# A nanobody against a 2'-5' RNA ligase related enzyme

The surface this nanobody covers runs across one side of a helix, the neighboring strands and a loop near the start of the target chain, mixing greasy side chains with charged ones. The target is a 2'-5' RNA ligase related enzyme from Thermoproteus tenax. All structures and binding effects here are computational predictions, with no experimental measurements behind them.

Target sequence: MEGFRPVKPHITLLKLRRPIETTVSARRFLATLGEVVILPSRSKPRFIALEAKPYSDFLSLRRALEVAVGGSLEERYIEFRPHATLYSVRLKRPSEDELEPALREAASLRGFSFEVREVHLVDTTGGEYKSLRSIKLA

Starting nanobody: QVQLQESGGGLVQPGGSLRLSCAASGSILNVNSVGWYRQAPGKQREPVAISRIGFGILYAEPVKGRFTISRDNAQNKVYLQMNSLKPEDTAVYYCWLFDRKAKTDSWGQGTQVTVSS

This is the structural model for those sequences.
């Protein structure tokens, strides 16, 4: 799919105004990739992603991180929807015939499970995801 | 649309090994995504191993370190090497690919793998 570029799979928990050194106490948990979603919306498709479940474990992790980073938070997402981003949409206005196959290909990861073992502070200013540090979960 | 045929399934004791093969009816050079899924009795089909251009190879947590997916573009084949097999691996295994020309996925008919002591 020429109009749909793979990105390094990642799940964004928070966005920070600046780097911060902190610790967090949170437990490891098993996560599963769910249904395909288009972000921010189907009418403005910028990314193709999979839901990351369960919502409750990701929400708890996010809440612990919010406390740990305090005033360093940047403007939050409109709604917390834990997701793993898979493709960036390179087409300005993809047709349904272009979009549907990309969604079907992305859906192949539905049902994959993985253990959430650490969180990373990531610098994206260089056009790549560069992990600056990590915090292991208990 | 590319047609897929699995082979290599069978009955094996715990701790044993099997190598599954998937023959494609046409070229897989333009195939971005290939993989193996499995369906155990009473369960939904689940991904086992998927190889995607740009992502590398993803393995389901229960099979990491034991299973290896590979592909041979020249012979239009996809393989799943399964080592250290466990009874929990008992399932019908399906070869899968996403056909970019047809803009849809293709599935094999499946091959039974039974791991029994």
């Amino acid at each position: 799919m020429e109009g749909f570029r793979p990105v390094k799979p990642h799940i964004t928990l928070l966005k920070l105004r600046r780097p911060i050194e902190t610790t967090v106490s949170a437990r490891r948990f098993l996560a599963t990739l769910g249904e395909v979603v288009i972000l921010p919306s189907r009418s403005k498709p910028r990314f193709i992603a999979l839901e990351a479940k369960p919502y409750s474990d990701f929400l708890s992790l996010r809440r612990a991180l919010e406390v740990a980073v305090g005033g360093s938070l940047e403007e939050r997402y409109i709604e917390f929807r834990p997701h793993a981003t898979l493709y960036s949409v390179r087409l300005k206005r993809p047709s349904e015939d272009e979009l549907e196959p990309a969604l079907r290909e992305a859906a192949s990861l539905r049902g994959f499970s993985f253990e959430v073992r650490e969180v990373h502070l990531v610098d994206t200013t260089g056009g790549e995801y560069k992990s600056l540090r990590s915090i292991k979960l208990a | 649309q590319v047609q897929l045929q699995e082979s290599g399934g069978g009955l094996v004791q715990p701790g044993g090994s099997l190598r599954l093969s998937c023959a494609a009816s046409g070229s897989i050079l333009n195939v971005n995504s290939v993989g193996w899924y499995r369906q155990a009795p009473g369960k939904q089909r689940e991904p086992v191993a998927i190889s995607r251009i740009g992502f590398g190879i993803l393995y389901a947590e229960p099979v990491k370190g034991r299973f290896t997916i590979s592909r041979d573009n020249a012979q239009n084949k996809v393989y799943l090497q399964m080592n250290s097999l466990k009874p929990e691996d008992t399932a019908v295994y399906y070869c899968w690919l996403f056909d970019r020309k047809a803009k849809t996925d293709s599935w094999g008919q499946g091959t039974q793998v039974t791991v029994s002591s």

Numbering is sequential along each chain and follows no antibody scheme. At the start, the binder's CDR3 lies against target M1 and the helix carrying P101, R104 and E105, while CDR1 hydrogen-bonds to E105. CDR2 spans target P6, V7, Y87, L109 and F112, and the framework reaches S108, F112 and R117.

Each round edits the binder and compares the result with the reference, the best design so far.

## CDR2 and CDR3 across the site

Round 1 combines F55P and R100F, and predicted affinity rises. At binder position 55, proline keeps the phenylalanine's contacts with target P6 and V7 and adds K8. At position 100, arginine rested only on target M1, whereas phenylalanine also lies against P101 and E105, plausibly burying more nonpolar surface. Binder R52 also trades its hydrogen bond to target Y87 for one to the backbone of L86. Neither edit can take sole credit, and both enter the reference.

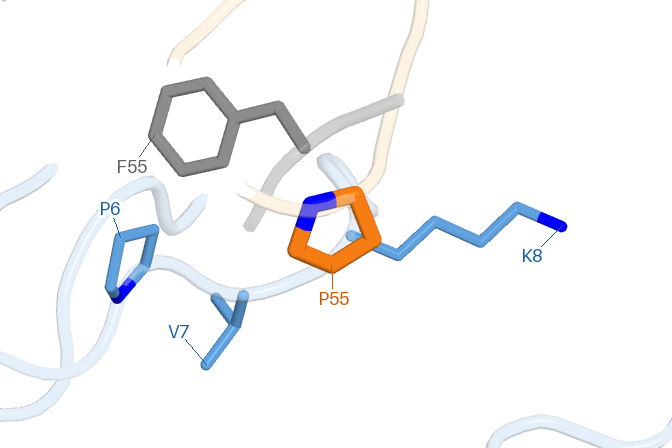
F55P beside target P6, V7 and K8, with the old binder laid onto the new pose, the old side chain gray, the new one orange and target residues blue. Here and below, any dashes link polar atoms that lie close in one sampled model; some don't hold up in repeat predictions, and the text doesn't count them.

Round 2 makes R52F, L58I, F98K and K103H, and the design is far less likely to bind, by the model. No reliable placement emerges, so only the old contacts can guide us. Binder R52 hydrogen-bonds to the backbone of target V7 and L86 and forms a salt bridge with E105, none of which a phenylalanine side chain can do. Binder F98, which lay along the helix, also becomes charged. Blame cannot be divided among the edits, and the reference stands.

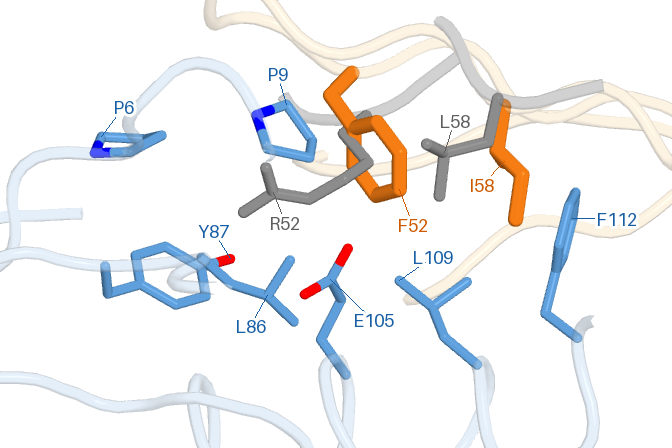
R52F and L58I, laid onto the earlier pose, near target P9, L86, E105 and F112.

With F100D and K103D in round 3, predicted affinity falls steeply. Both old side chains rested against target P101, and the model cannot settle the variant on the target. Bringing two carboxylates toward a helix that already carries D97, E100 and E105 probably adds repulsion while removing nonpolar contact.

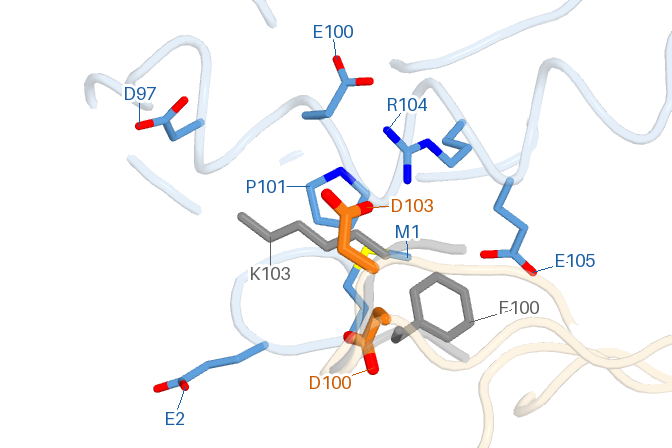
F100D and K103D near target D97, E100, P101 and E105.

Round 4 tries L58W and F100W, which leave predicted affinity about the same. Binder W58 retains target P9, L109 and F112 and adds L33 and L86. Binder W100 extends the phenylalanine's contacts to target Y87 and A102. There appears to be room for larger rings, but touching more residues brings no clear benefit, so the reference keeps L58 and F100.

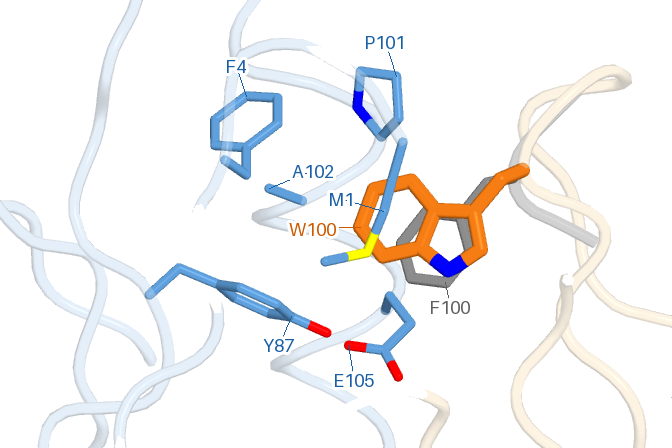
F100W among target M1, Y87, P101, A102 and E105.

Round 5 brings S33Q, G54S, L58I and F100Y, a set computed to be strongly unfavorable. The variant has no dependable pose to inspect. Binder S33 hydrogen-bonded to target E105 at close range, where a longer glutamine may not fit, but any of the other edits could be responsible. None is kept.

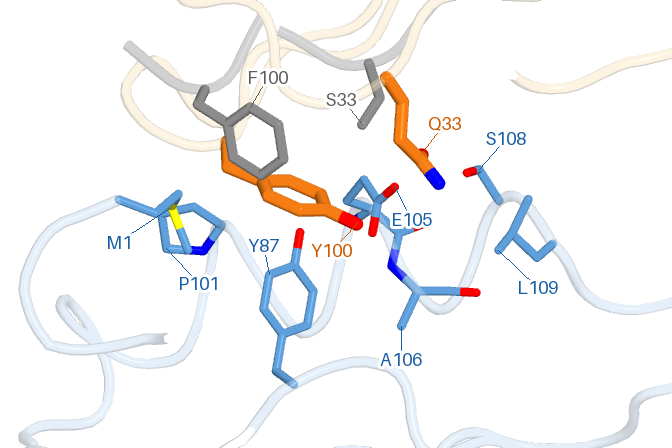
S33Q and F100Y, laid onto the earlier pose, near target M1, P101 and E105.

## The edge along S108 and F112

Round 6 makes the single edit D105S, and the binder is predicted to bind more tightly. The aspartate had no lasting contact with the target, and the serine only grazes target S108, so contacts explain little. Removing a negative charge near a partly acidic helix may help, as might a change in how CDR3 sits. The reference now carries S105.

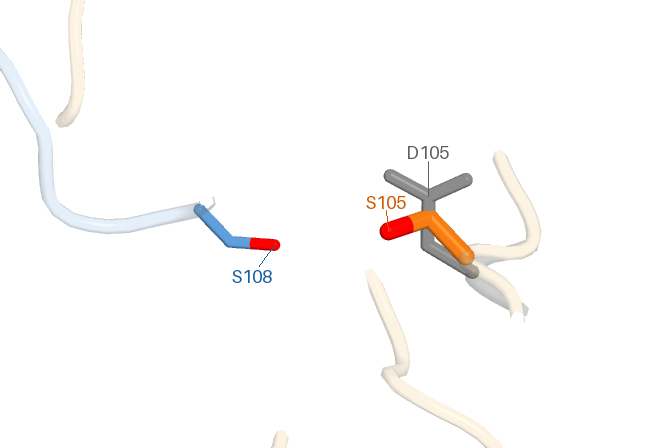
D105S beside target S108.

L58I and D99N, in round 7, are predicted to weaken binding. Binder L58 reached target P9, L109 and F112, but isoleucine, which branches closer to the backbone, holds only F112. Position 99 stays clear of the target either way. The salt bridges from binder R52 to target E105 and from binder K103 to target E100 also disappear. Poorer filling at position 58 is a plausible cause, though it is not isolated, and both edits are dropped.

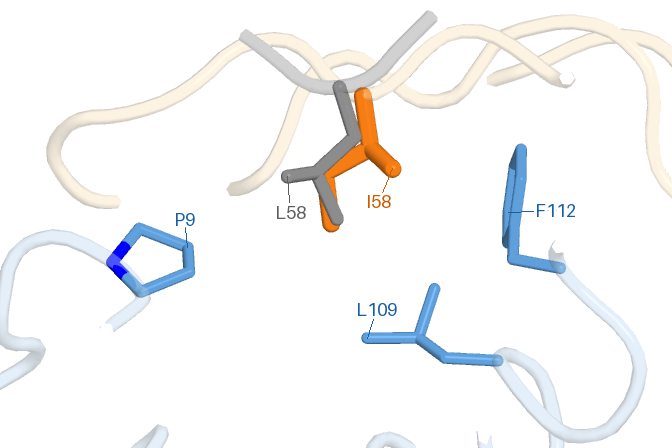
L58I with target P9, L109 and F112.

Round 8 tests Y59K, and predicted affinity falls. Tyrosine and lysine alike only brush target F112 and S113, so the local contacts do not account for it. The same salt bridges are lost as in round 7, suggesting that the tyrosine helps hold the binder in a suitable shape or position.

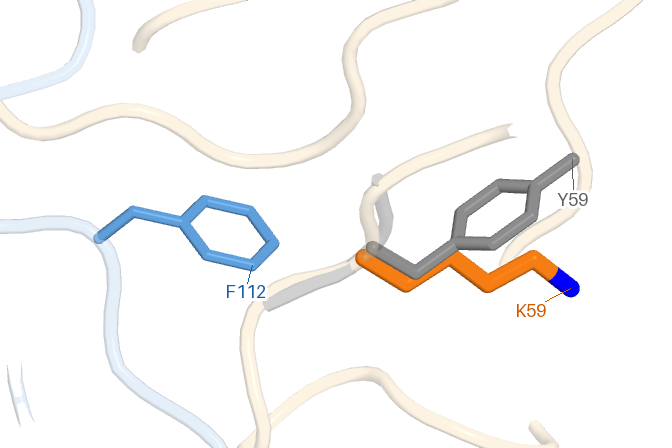
Y59K beside target F112.

Round 9 pairs Y59S with F100L, and the variant is predicted to bind much more weakly. Serine remains as marginal at the interface as the tyrosine was. Leucine at binder position 100 keeps target P101 and finds F4, Y87 and A102, but leaves M1 and E105. Binder R52 again loses its salt bridge. The new nonpolar contacts apparently fail to make up for these losses, and the reference is unchanged.

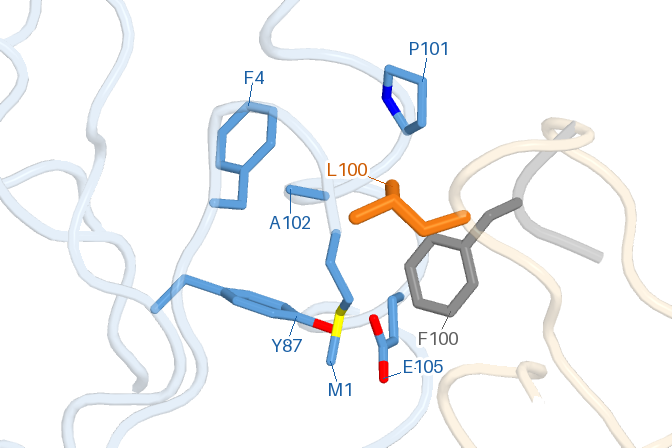
F100L among target M1, F4, Y87, P101 and E105.

## CDR3 against the helix

Round 10 applies F100L alone, and it is computed to be highly unfavorable. This time the model finds no trustworthy arrangement of the complex. The leucine is therefore enough to cause a large predicted loss without Y59S. Being hydrophobic seems insufficient here, and a broad, flat ring may better cover target M1 and P101.

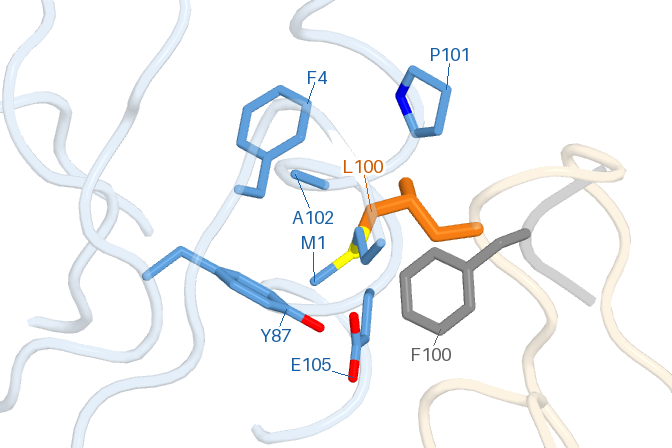
F100L with target M1, P101 and E105 nearby.

F98K, in round 11, makes the design much less likely to bind, by the model. The phenylalanine lay across target P101, R104 and E105, and with lysine the placement becomes uncertain. Although E105 might look like a partner for it, the lysine would probably be partly buried and close to the positive R104. This edit alone could account for round 2.

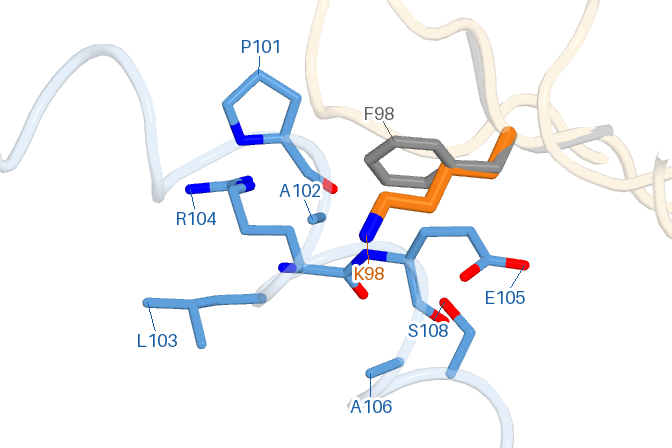
F98K, laid onto the earlier pose, along target P101, R104, E105 and S108.

Round 12 introduces G54M, Y59L, F100D and T104N, and predicted affinity drops sharply. The new binder residues at 54, 59 and 104 make only glancing contacts. Binder D100 hydrogen-bonds to the backbone of target M1, but gives up P101 and sits near the like charge of E105. The R52 and K103 salt bridges vanish too. As in round 3, an acid looks ill suited to position 100, though it again comes with other changes.

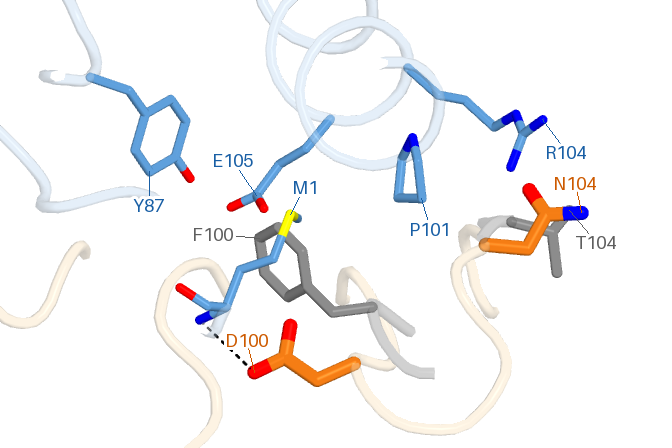
F100D and T104N near target M1, P101, R104 and E105.

## CDR2 between L86 and L109

Round 13 substitutes R52N, and much weaker binding is predicted. The model offers no convincing pose. Asparagine can donate hydrogen bonds, but it is neutral and probably too short to link the backbone of target V7 and L86 with the carboxylate of E105, as the binder's arginine does.

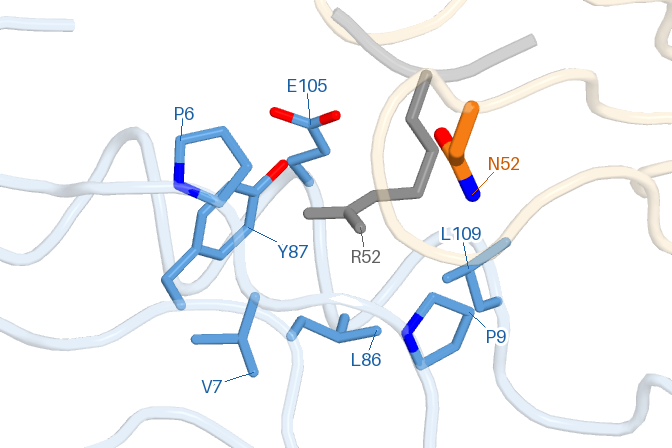
R52N near target V7, L86, Y87 and E105.

After I50K in round 14, predicted affinity plunges. Binder I50 sat against target L109, and the variant cannot be placed with any certainty. The likely cost is that a charged amine must shed its water in a greasy spot, with no obvious acid to pair with.

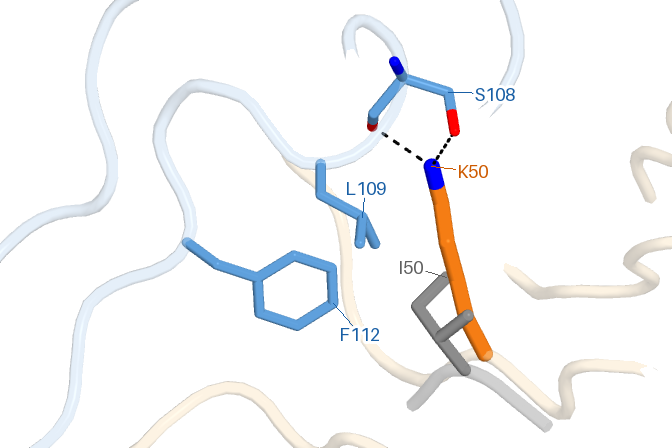
I50K beside target S108, L109 and F112.

Round 15 combines I50R, R52H, L58G and F100S, and the result is far less likely to bind, by the model. The binder shifts on the target. Its R50 hydrogen-bonds to the backbone of target S108 and R110, and its H52 bonds to Y87 in place of the arginine's backbone bonds and salt bridge. G58 and S100 hardly reach the target, while binder P55 loses target V7 and K8. The new hydrogen bonds seem poor compensation for so much lost packing, and the reference stays.

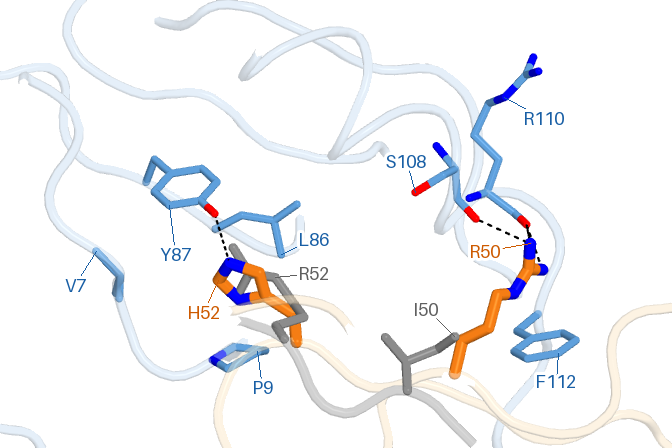
I50R and R52H among target L86, Y87, S108, R110 and F112.

## The loops around M1, P6 and Y87

Round 16 makes F100Y, which is computed to be very unfavorable. The tyrosine keeps target M1 and P101 and hydrogen-bonds to E105. Meanwhile, binder R52 loses its salt bridge to that same glutamate, binder S33 stops resting against it, and binder L58 leaves target P9. Since the larger tryptophan was tolerated in round 4, the hydroxyl is a likelier culprit than bulk, perhaps because it disturbs the arrangement around E105.

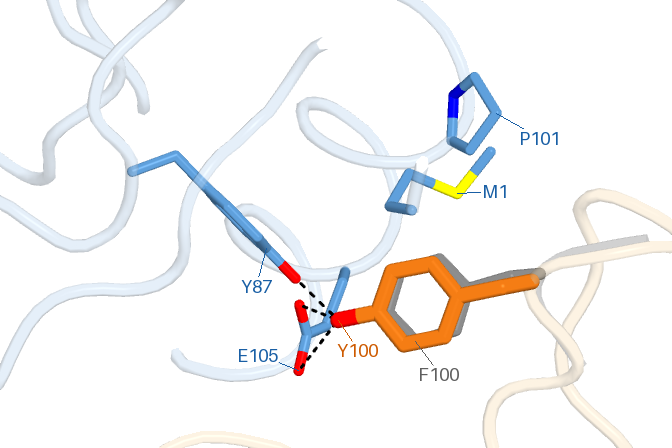
F100Y with target M1, Y87, P101 and E105.

Round 17 makes V31I, I53V, P55V and F98L, and the design is predicted to bind more tightly. Binder position 31 remains away from the target, V53 touches target P6 more lightly than the isoleucine did, and V55 keeps P6, V7 and K8. Binder L98 retains only E105 of the phenylalanine's partners. Elsewhere, binder Y37 gains a hydrogen bond and close contact with target S108, and binder N32 reaches M1. Smaller nonpolar side chains may let the binder settle better, but no single edit can be credited. All four join the reference.

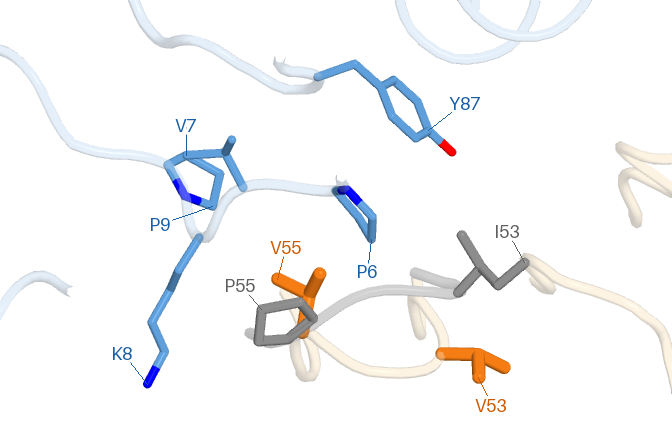
P55V and I53V along target P6, V7, K8 and P9.

Round 18 tries R52W, and predicted affinity falls a long way. No credible pose is found. Tryptophan could in principle lie against target L86, but it lacks both the charge for E105 and the arginine's array of donors for the V7 and L86 backbone. The reference keeps R52.

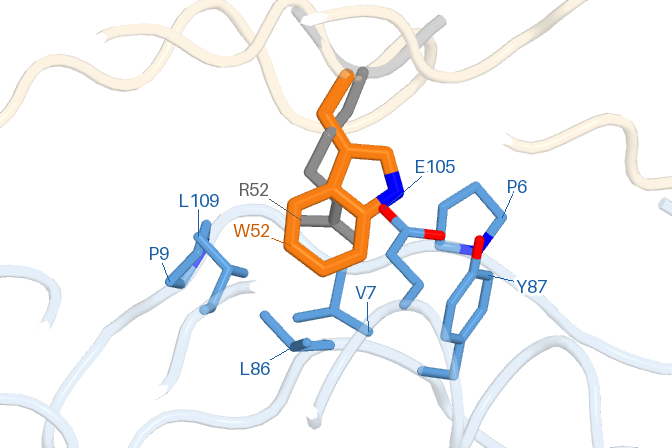
R52W, laid onto the earlier pose, near target V7, L86, Y87 and E105.

## The whole interface

The best design is the one from round 17, which differs from the start by V31I, I53V, F55V, F98L, R100F and D105S. It is predicted to bind far more tightly than the starting nanobody, although the modelled interface is only moderately certain.

Final nanobody: QVQLQESGGGLVQPGGSLRLSCAASGSILNINSVGWYRQAPGKQREPVAISRVGVGILYAEPVKGRFTISRDNAQNKVYLQMNSLKPEDTAVYYCWLLDFKAKTSSWGQGTQVTVSS

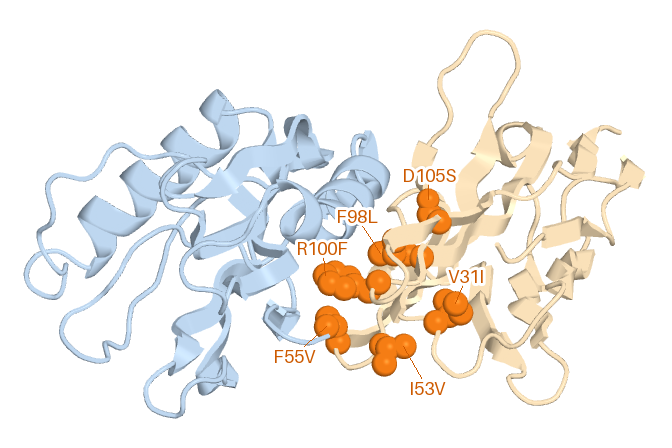
The final complex, with the target pale blue, the binder pale orange and side chains that differ from the start as orange spheres.

## What this target wants from a binder

The predictions favor arginine at binder position 52, tying the backbone of target V7 and L86 to E105. Every variant that replaces it has much lower predicted affinity. At binder position 100 they favor a ring over target M1 and P101: phenylalanine, or possibly tryptophan, which was tested only alongside L58W. Leucine and tyrosine each fare badly there, as do the combinations containing aspartate or serine.

Around these anchors, the model prefers nonpolar side chains: isoleucine at binder position 50 against target L109, leucine at 58 against L109 and F112, and leucine or phenylalanine at 98 against the helix. Valine and proline at 55 both appear in favored combinations, lying along target P6 to K8. Serine is preferred to aspartate at binder position 105, and tyrosine to lysine at 59. Binder Y37, P47, E61 and W96 also hold the modelled interface, but were never varied.

The predictions argue against lysine at binder positions 50 and 98, against adding acids to CDR3 near the target's acidic helix, and against new hydrogen bonds that come at the expense of the pairing between binder R52 and target E105.